# Designing a minibinder against 6-carboxy-5,6,7,8-tetrahydropterin synthase

How can a small protein cover a surface where hydrophobic side chains sit among histidines, acids and exposed backbone? Burying nonpolar atoms is generally favorable, but polar groups stripped of water need new partners. This site on 6-carboxy-5,6,7,8-tetrahydropterin synthase from Alphaproteobacteria poses that problem for an 87-residue minibinder. All structures and binding effects here come from computation rather than experiment.

Target sequence: MSNLRLEISKDFAFDAAHYFEHKEKDHPFSRLHGHSFQGTVTLSGSPAEDSGMVKDFWEIDSEIKALRDRLDHRLLNEVEGLEHPSLEAVALWVFERLDAVLPGLVSVEIRRPSCGEKAVIRRG

Starting binder: GREERFEFRKEIVKKYLEEYGLNLLLDEYIEGFRELLFTDPKFAILMFIIGLVILKNKYEGEDIEISEEESEEIADEIIKEIEKEEQ

The predicted pose of the binder on its target:
């Protein structure tokens, strides 16, 4: 029998600002930046017999939107848990909070497209 | 082109913020918002003001106070001037 596993994903986006403090690099322009961010949340599971869905995208959207609203148009350094808002920290912050409410979560990816950068947190 | 438009927007931002004691002659601060100044300019200006005030107070010993409402009004005026001049 194939043990088929399906993944479904939902993208989201937000704009935010952040700064870092670097003892070795006290250069002014590295202190404050603003970026457009993109994210992808991926779940895995088996489709339900009655619906054919791993999870209703509307439910996924609802949970993502609640977290997105805490990041969007914010200075990330002021968001609880993101005092050092590296791309990795944002990805972890989102993963941990979605994991509490989205069974089947397998990964969160956060991207800064203008910089060609991304961080991915995956369940091991 | 885009560099000339960025410099134009930068000068408008600097003009409005001088009134509030925010010395934006540090071009490198506004450089960190180059992307958003075109894609989400109101947010860029708001975060520039708020972030700069936080950093100046924290690291330069300033005592600048600008309310969220004032910041939004400043951002709106800057946006209006940018749109007027670029038409």
């Amino acid at each position: 029998m194939s043990n088929l596993r399906l993944e479904i994903s939902k993208d989201f986006a937000f704009d935010a600002a952040h700064y870092f403090e670097h003892k070795e690099k006290d250069h002014p322009f590295s202190r404050l930046h603003g970026h457009s961010f993109q994210g992808t949340v991926t779940l895995s599971g088996s489709p339900a017999e009655d619906s054919g869905m791993v999870k209703d995208f509307w439910e996924i959207d609802s949970e993502i939107k609640a977290l997105r609203d805490r990041l969007d148009h914010r200075l990330l350094n002021e968001v609880e848990g993101l005092e050092h808002p590296s791309l990795e920290a944002v990805a972890l912050w989102v993963f941990e909070r979605l994991d509490a409410v989205l069974p089947g979560l397998v990964s969160v990816e956060i991207r800064r497209p203008s910089c060609g950068e991304k961080a991915v947190i995956r369940r091991g | 082109g885009r560099e000339e438009r960025f410099e134009f927007r930068k000068e408008i931002v600097k003009k409005y913020l001088e009134e509030y004691g925010l010395n934006l002659l540090l071009d490198e601060y506004i450089e960190g918002f180059r992307e958003l100044l075109f894609t989400d300019p109101k947010f860029a200006i708001l975060m520039f003001i708020i972030g700069l005030v936080i950093l100046k107070n924290k690291y330069e010993g300033e005592d600048i106070e600008i309310s969220e409402e004032e910041s939004e009004e400043i951002a709106d005026e800057i946006i209006k001037e940018i749109e007027k001049e670029e038409q």

Each round mutates the working design, the best binder so far, and is judged against it.

## The target's strands and the helices facing them

Q: Binder F33, on helix 2, rests against target A17, L32, H33 and G34. What does F33Q do?

A: It ranks lower, so F33 stays. The model cannot place the mutant on the target with confidence. A flexible, polar amide is probably a poor substitute for a flat, nonpolar ring on this patch.

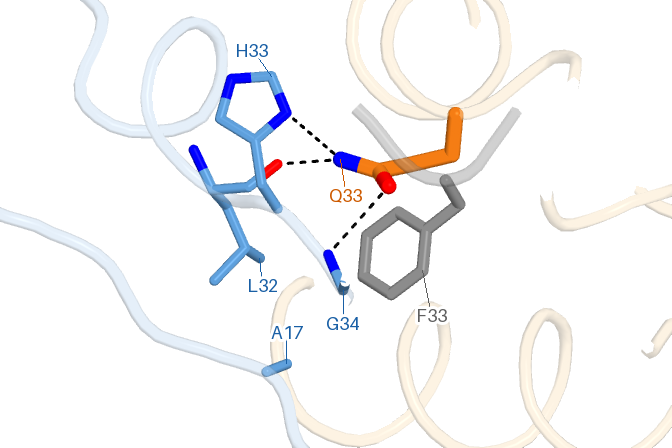
F33Q is shown with the old side chain in gray, the new one in orange, and target A17, L32, H33 and G34 in blue. Only one of the repeated predictions is pictured each time, with dashes for its possible hydrogen bonds; some don't hold up in repeat predictions, and the text doesn't count them.

Q: Binder D40, in a loop, hydrogen-bonds to target H73 but lies near the like charge of target D15. How does D40Y fare?

A: Predicted binding is reduced, and D40 is kept. No reliable bound arrangement emerges. The hydrogen bond may be worth more than relief from the repulsion, or tyrosine may be too large here.

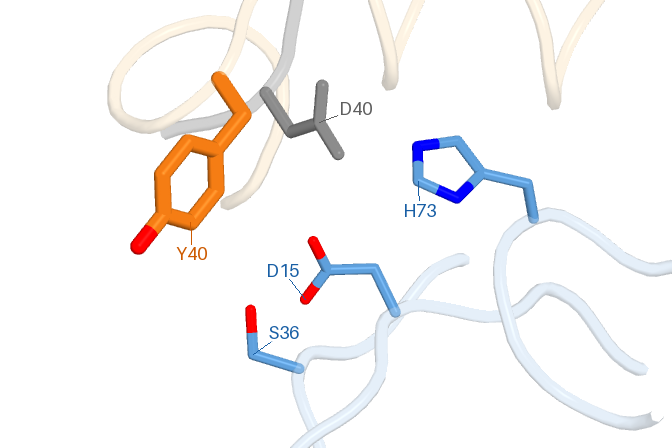
D40Y is shown with target D15, S36 and H73.

Q: Binder I50, on helix 3, has no consistent contact with the target. What follows from I50R?

A: The calculation favors it, and I50R enters the working design. The arginine lies against target L75 and forms a salt bridge with target E78. Its length and positive charge likely let it use an acid that isoleucine leaves unpaired. Elsewhere, binder F48 gains contact with target L32.

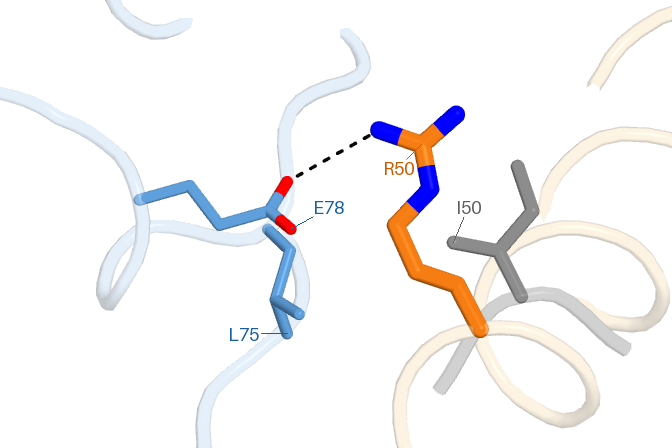
I50R appears beside target L75 and E78.

Q: Binder F43, on helix 3, covers target D15, A16 and H73. What happens with F43I?

A: The mutation is predicted to weaken binding and is dropped. Isoleucine keeps only target H73, the binder shifts, and binder D40 loses its hydrogen bond. A short, branched side chain seems unable to span the surface that the ring covers.

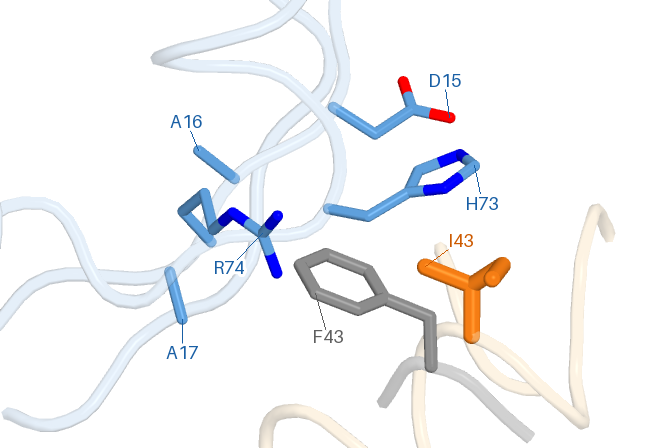
F43I is shown with target D15, A16, A17, H73 and R74.

Q: Binder L36, on helix 2, sits against target D15, G34 and H35. How does L36S compare?

A: By the model, this variant is less likely to bind, and it is set aside. Its placement on the target is uncertain. Serine probably offers too little nonpolar surface to cover these strand residues.

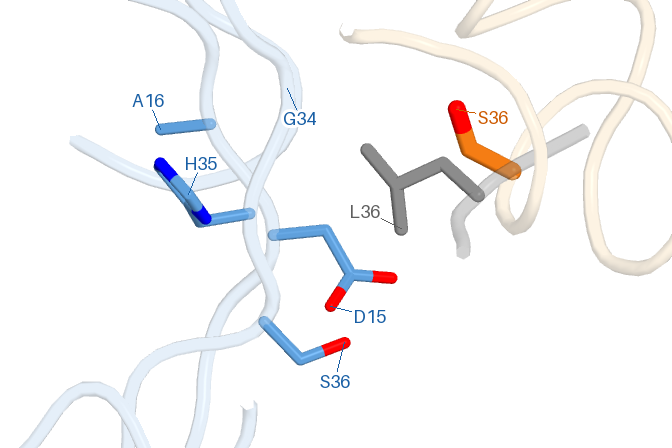
L36S is shown with target D15, A16, G34, H35 and S36.

Q: F33Y adds a hydroxyl to the binder ring that meets target A17, L32, H33 and G34. What is the effect?

A: The calculation disfavors it, so phenylalanine remains. No dependable complex is predicted. The hydroxyl may lack room or a hydrogen-bond partner, which suggests that an aromatic ring alone is not enough.

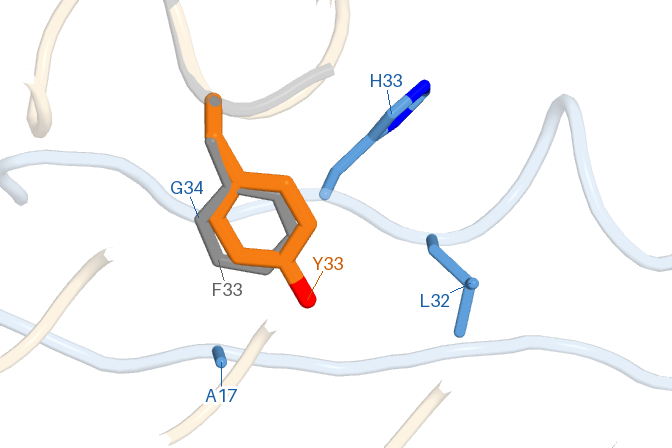
F33Y appears with target A17, L32, H33 and G34.

## The rim and the central patch

Q: Binder E28, on helix 2, only grazes target R31 in the working design. What does E28Y change?

A: Predicted binding is essentially unchanged, and E28 stays. The tyrosine finds no lasting partner. Contacts appear elsewhere, including binder Y29 with target L32, but bring no clear gain, so position 28 looks peripheral.

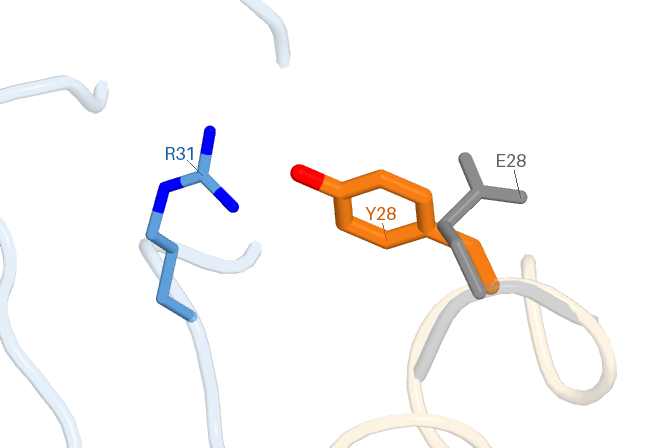
E28Y is shown near target R31.

Q: Binder L25, in a loop, has no regular partner, while binder L36 meets target D15, G34 and H35. How does L25N/L36F fare?

A: The pair ranks higher, and both mutations join the working design. Binder N25 brushes target F29, and binder F36 meets the same residues as the leucine. Binder I54 gains contact with target E78, while binder E35 loses a hydrogen bond to target S114 and binder R50 leaves target L75. A broader ring may cover the strands better, but this round cannot assign the gain to either mutation.

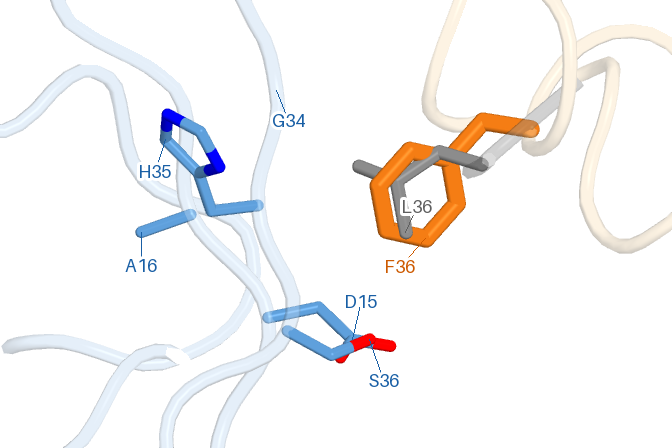
The L36F mutation is shown with target D15, A16, G34, H35 and S36.

Q: F43L puts leucine in place of the binder ring spanning target D15, A16 and H73. What results?

A: Predicted binding is greatly reduced, and F43 is retained. Leucine reaches target D15 and H73 but not A16, and the hydrogen bond from binder D40 is again lost. Hydrophobicity apparently cannot replace the ring's shape, which may also help position its neighbors.

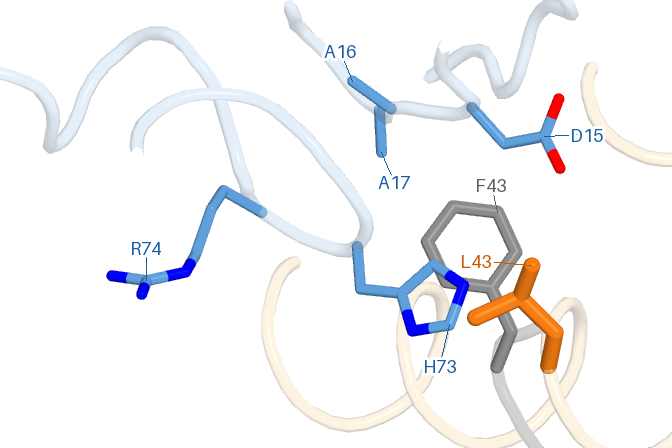
F43L appears with target D15, A16, A17, H73 and R74.

Q: Binder N25 makes glancing contact with target F29. What does N25K do?

A: It ranks about level, so N25 stays. Lysine settles against target H27, and binder M47 picks up target H73. This loop position may be exposed enough to accept either polar side chain.

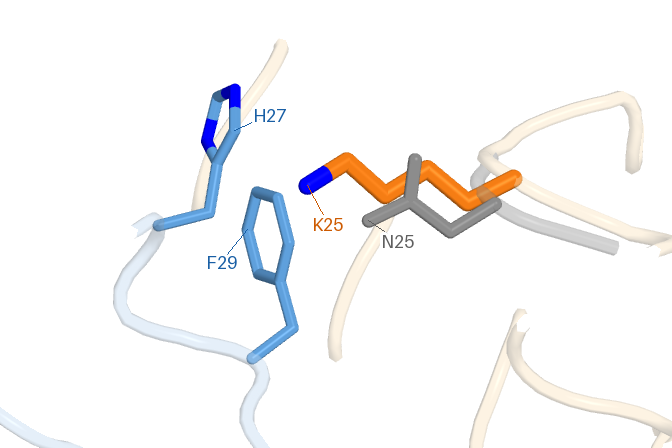
N25K is shown with target H27 and F29.

Q: The neighboring binder loop residue, L24, has no persistent target contact at this stage. How does L24E compare?

A: The calculation has no real preference, and L24 is kept. Glutamate finds no partner either, and probably remains in water. Binder Y29 and K58 lose close packing with target L32 and E21, respectively, at no evident cost.

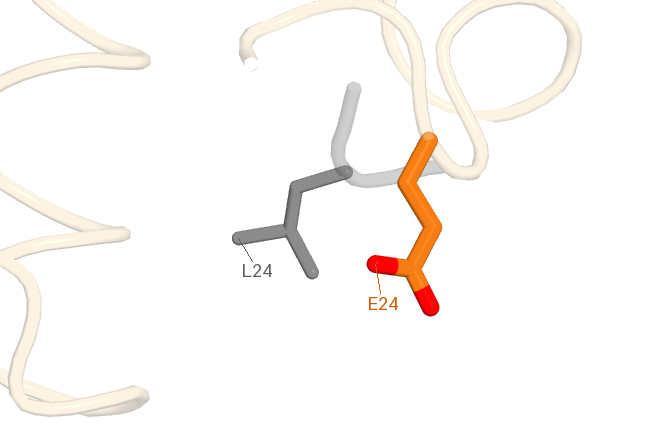
L24E is shown with the old binder laid onto the new pose and no target residue near enough to draw.

Q: Binder F36 lies over target D15, G34 and H35. What happens with F36A?

A: The variant is far less likely to bind, by the model, and is discarded. It has no well-defined position on the target. Together with the serine result, this suggests that position 36 needs a substantial hydrophobic side chain.

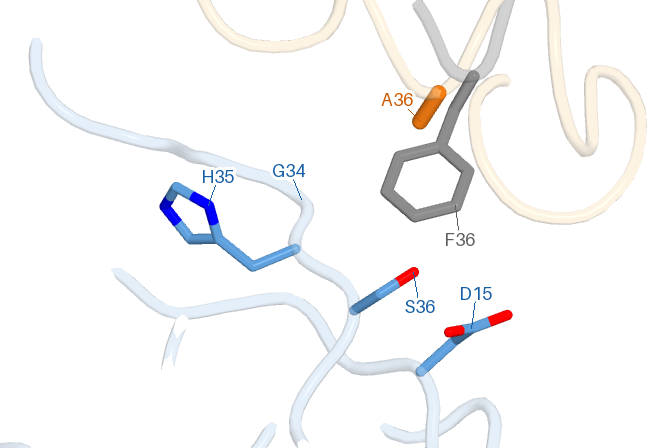
F36A appears with target D15, G34, H35 and S36.

Q: F43G removes the binder side chain that meets target D15, A16 and H73. How does it rank?

A: It ranks lower, and F43 stays. Glycine only skims target H73, while binder M47 leaves target L75 and gains A16 and H73. Lost ring coverage is again the likely cause, though the contacts do not explain why leucine costs more than glycine.

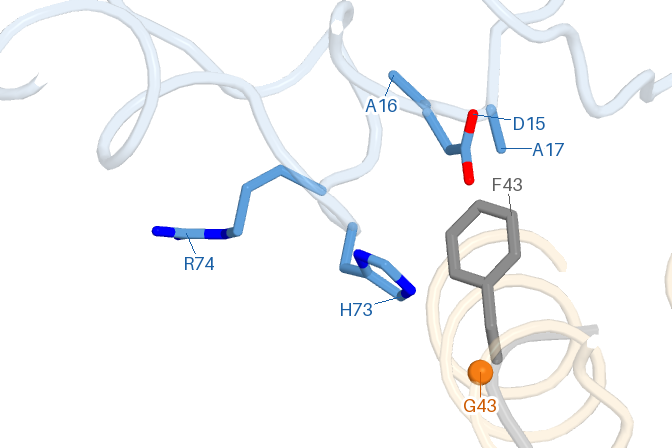
F43G is shown with target D15, A16, A17, H73 and R74.

## Around target L32, G34 and the nearby loops

Q: Binder G32, on helix 2, shares a backbone hydrogen bond with target G34. Binder Y59, on helix 3, contacts target P28 and F29 and hydrogen-bonds to the latter's backbone. What does G32D/Y59N do?

A: The calculation strongly disfavors the pair, and neither mutation is kept. Both new residues lack stable target contacts. An aspartate side chain may obstruct the close backbone approach that glycine allows, but its effect cannot be separated here from that of Y59N.

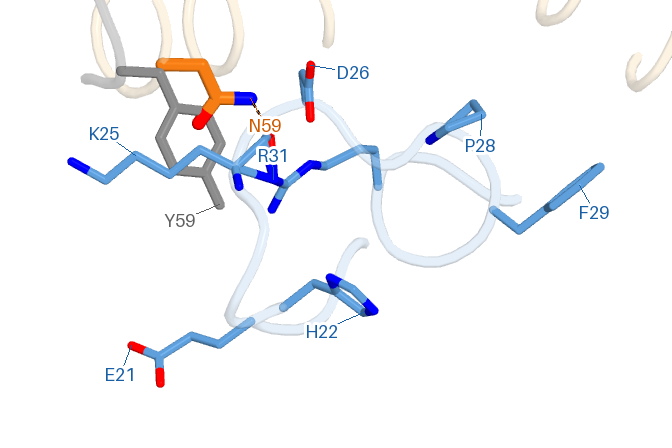
The Y59N mutation is shown with target residues including E21, H22, P28 and F29.

Q: Binder G51, on helix 3, lies just within reach of target L32 and L75. What comes of G51Q?

A: It is predicted to weaken binding sharply, so G51 remains. Glutamine presses against target L32, while binder I54 loses target Y19. The added side chain probably acts as a wedge where the helix needs to lie close.

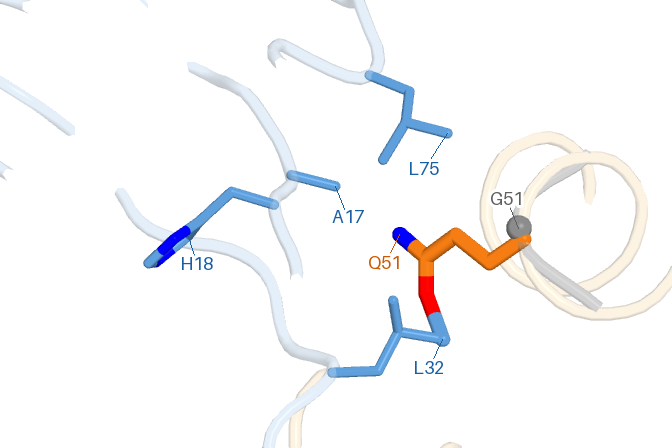
G51Q appears with target A17, H18, L32 and L75.

Q: F33V offers a branched aliphatic group in place of the binder ring on target A17, L32, H33 and G34. How does it fare?

A: It ranks far lower and is not adopted. Valine retains only a faint contact with target G34, and binder Y29, K58 and Y59 also lose contacts. Valine seems too short, and the glutamine and tyrosine results suggest that this patch selects for both phenylalanine's shape and its nonpolar character.

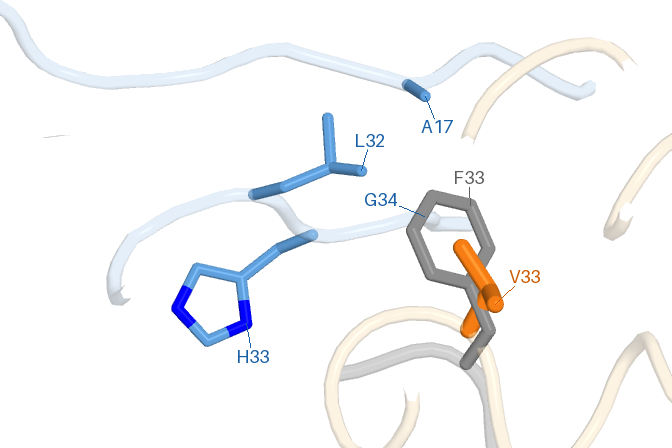
F33V is shown with target A17, L32, H33 and G34.

Q: Binder F48, on helix 3, now has only marginal contact with target L32. What is the effect of F48L?

A: Predicted binding is improved, and F48L becomes part of the working design. Leucine touches target L32 just as lightly, so the contacts do not explain the gain. A better fit within the binder itself is one possibility.

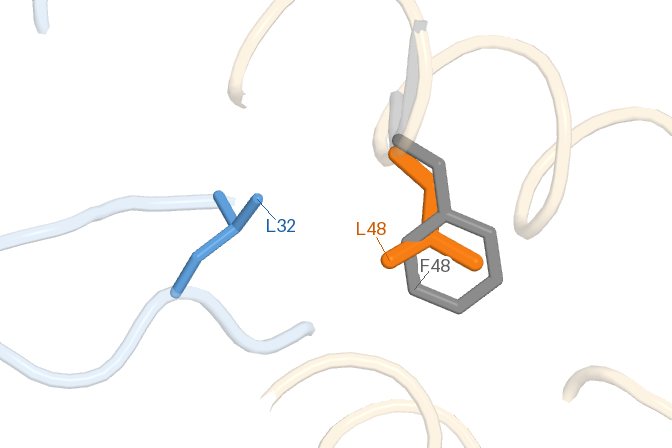
F48L appears beside target L32.

Q: G51L places a hydrophobic side chain where the binder's glycine grazes target L32 and L75. What follows?

A: By the model, the variant is much less likely to bind, and glycine stays. Leucine contacts target Y19 and L32, but binder Y29 loses its hydrogen bond to the backbone of target S30. Binder M47 and R50 also lose packing against target R74 and E78, respectively. Since polar and nonpolar replacements both fare badly, bulk is the likely problem.

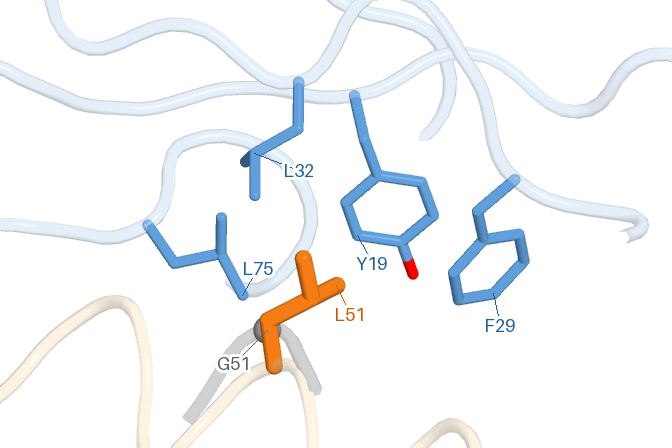
G51L is shown with target Y19, F29, L32 and L75.

Q: Binder Y59 now only brushes target E21, H22 and F29. How does Y59L compare?

A: Predicted binding is about the same, and Y59 is retained. Leucine makes no sustained contact, and binder Y29 loses its hydrogen bond to target S30. The tyrosine at position 59 thus seems dispensable here. This points toward G32D as the costly half of the earlier pair, although asparagine need not behave like leucine.

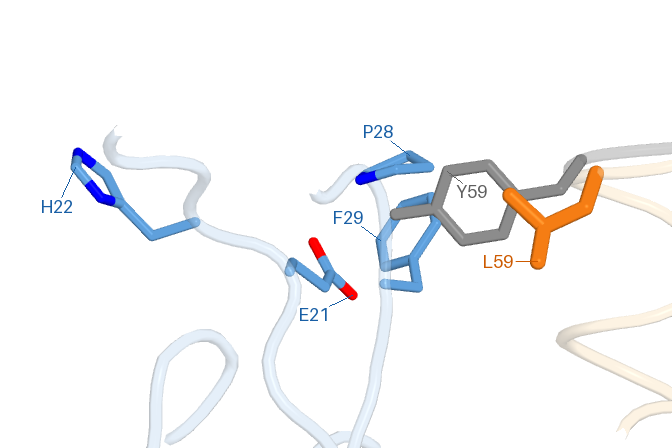
Y59L appears with target E21, H22, P28 and F29.

## The whole interface

The best design overall carries L25N/L36F/F48L/I50R. It ranks far higher than the starting binder, and its interface is predicted with confidence.

Final sequence: GREERFEFRKEIVKKYLEEYGLNLNLDEYIEGFREFLFTDPKFAILMLIRGLVILKNKYEGEDIEISEEESEEIADEIIKEIEKEEQ

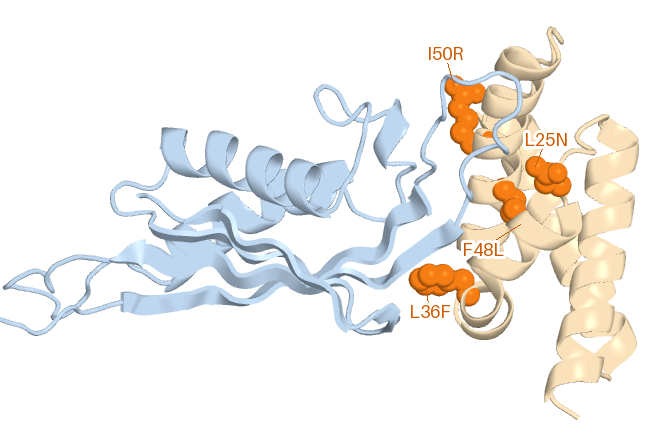
The final complex is shown with the target in pale blue, the binder in pale orange, and side chains that differ from the start as orange spheres.

The predictions favor an interface built around binder positions 33, 36 and 43. Phenylalanine is preferred at 33, against target A17, L32, H33 and G34, and at 43, across target D15, A16 and H73. Position 36 calls for a large hydrophobic side chain over target D15, G34 and H35, and the best design has phenylalanine there too.

Around that center, the model favors binder R50 paired with target E78, binder D40 hydrogen-bonded to target H73, and leucine over phenylalanine at binder position 48. It prefers glycine at binder position 51, and probably at 32, where the two backbones meet. Binder positions 24, 25, 28 and 59 tolerate the single mutations tried.

By these predictions, the changes to avoid are shrinking the central hydrophobic side chains, adding polarity at binder position 33, trading the aspartate at 40 for tyrosine, and adding bulk at 51, even when that bulk makes new contacts.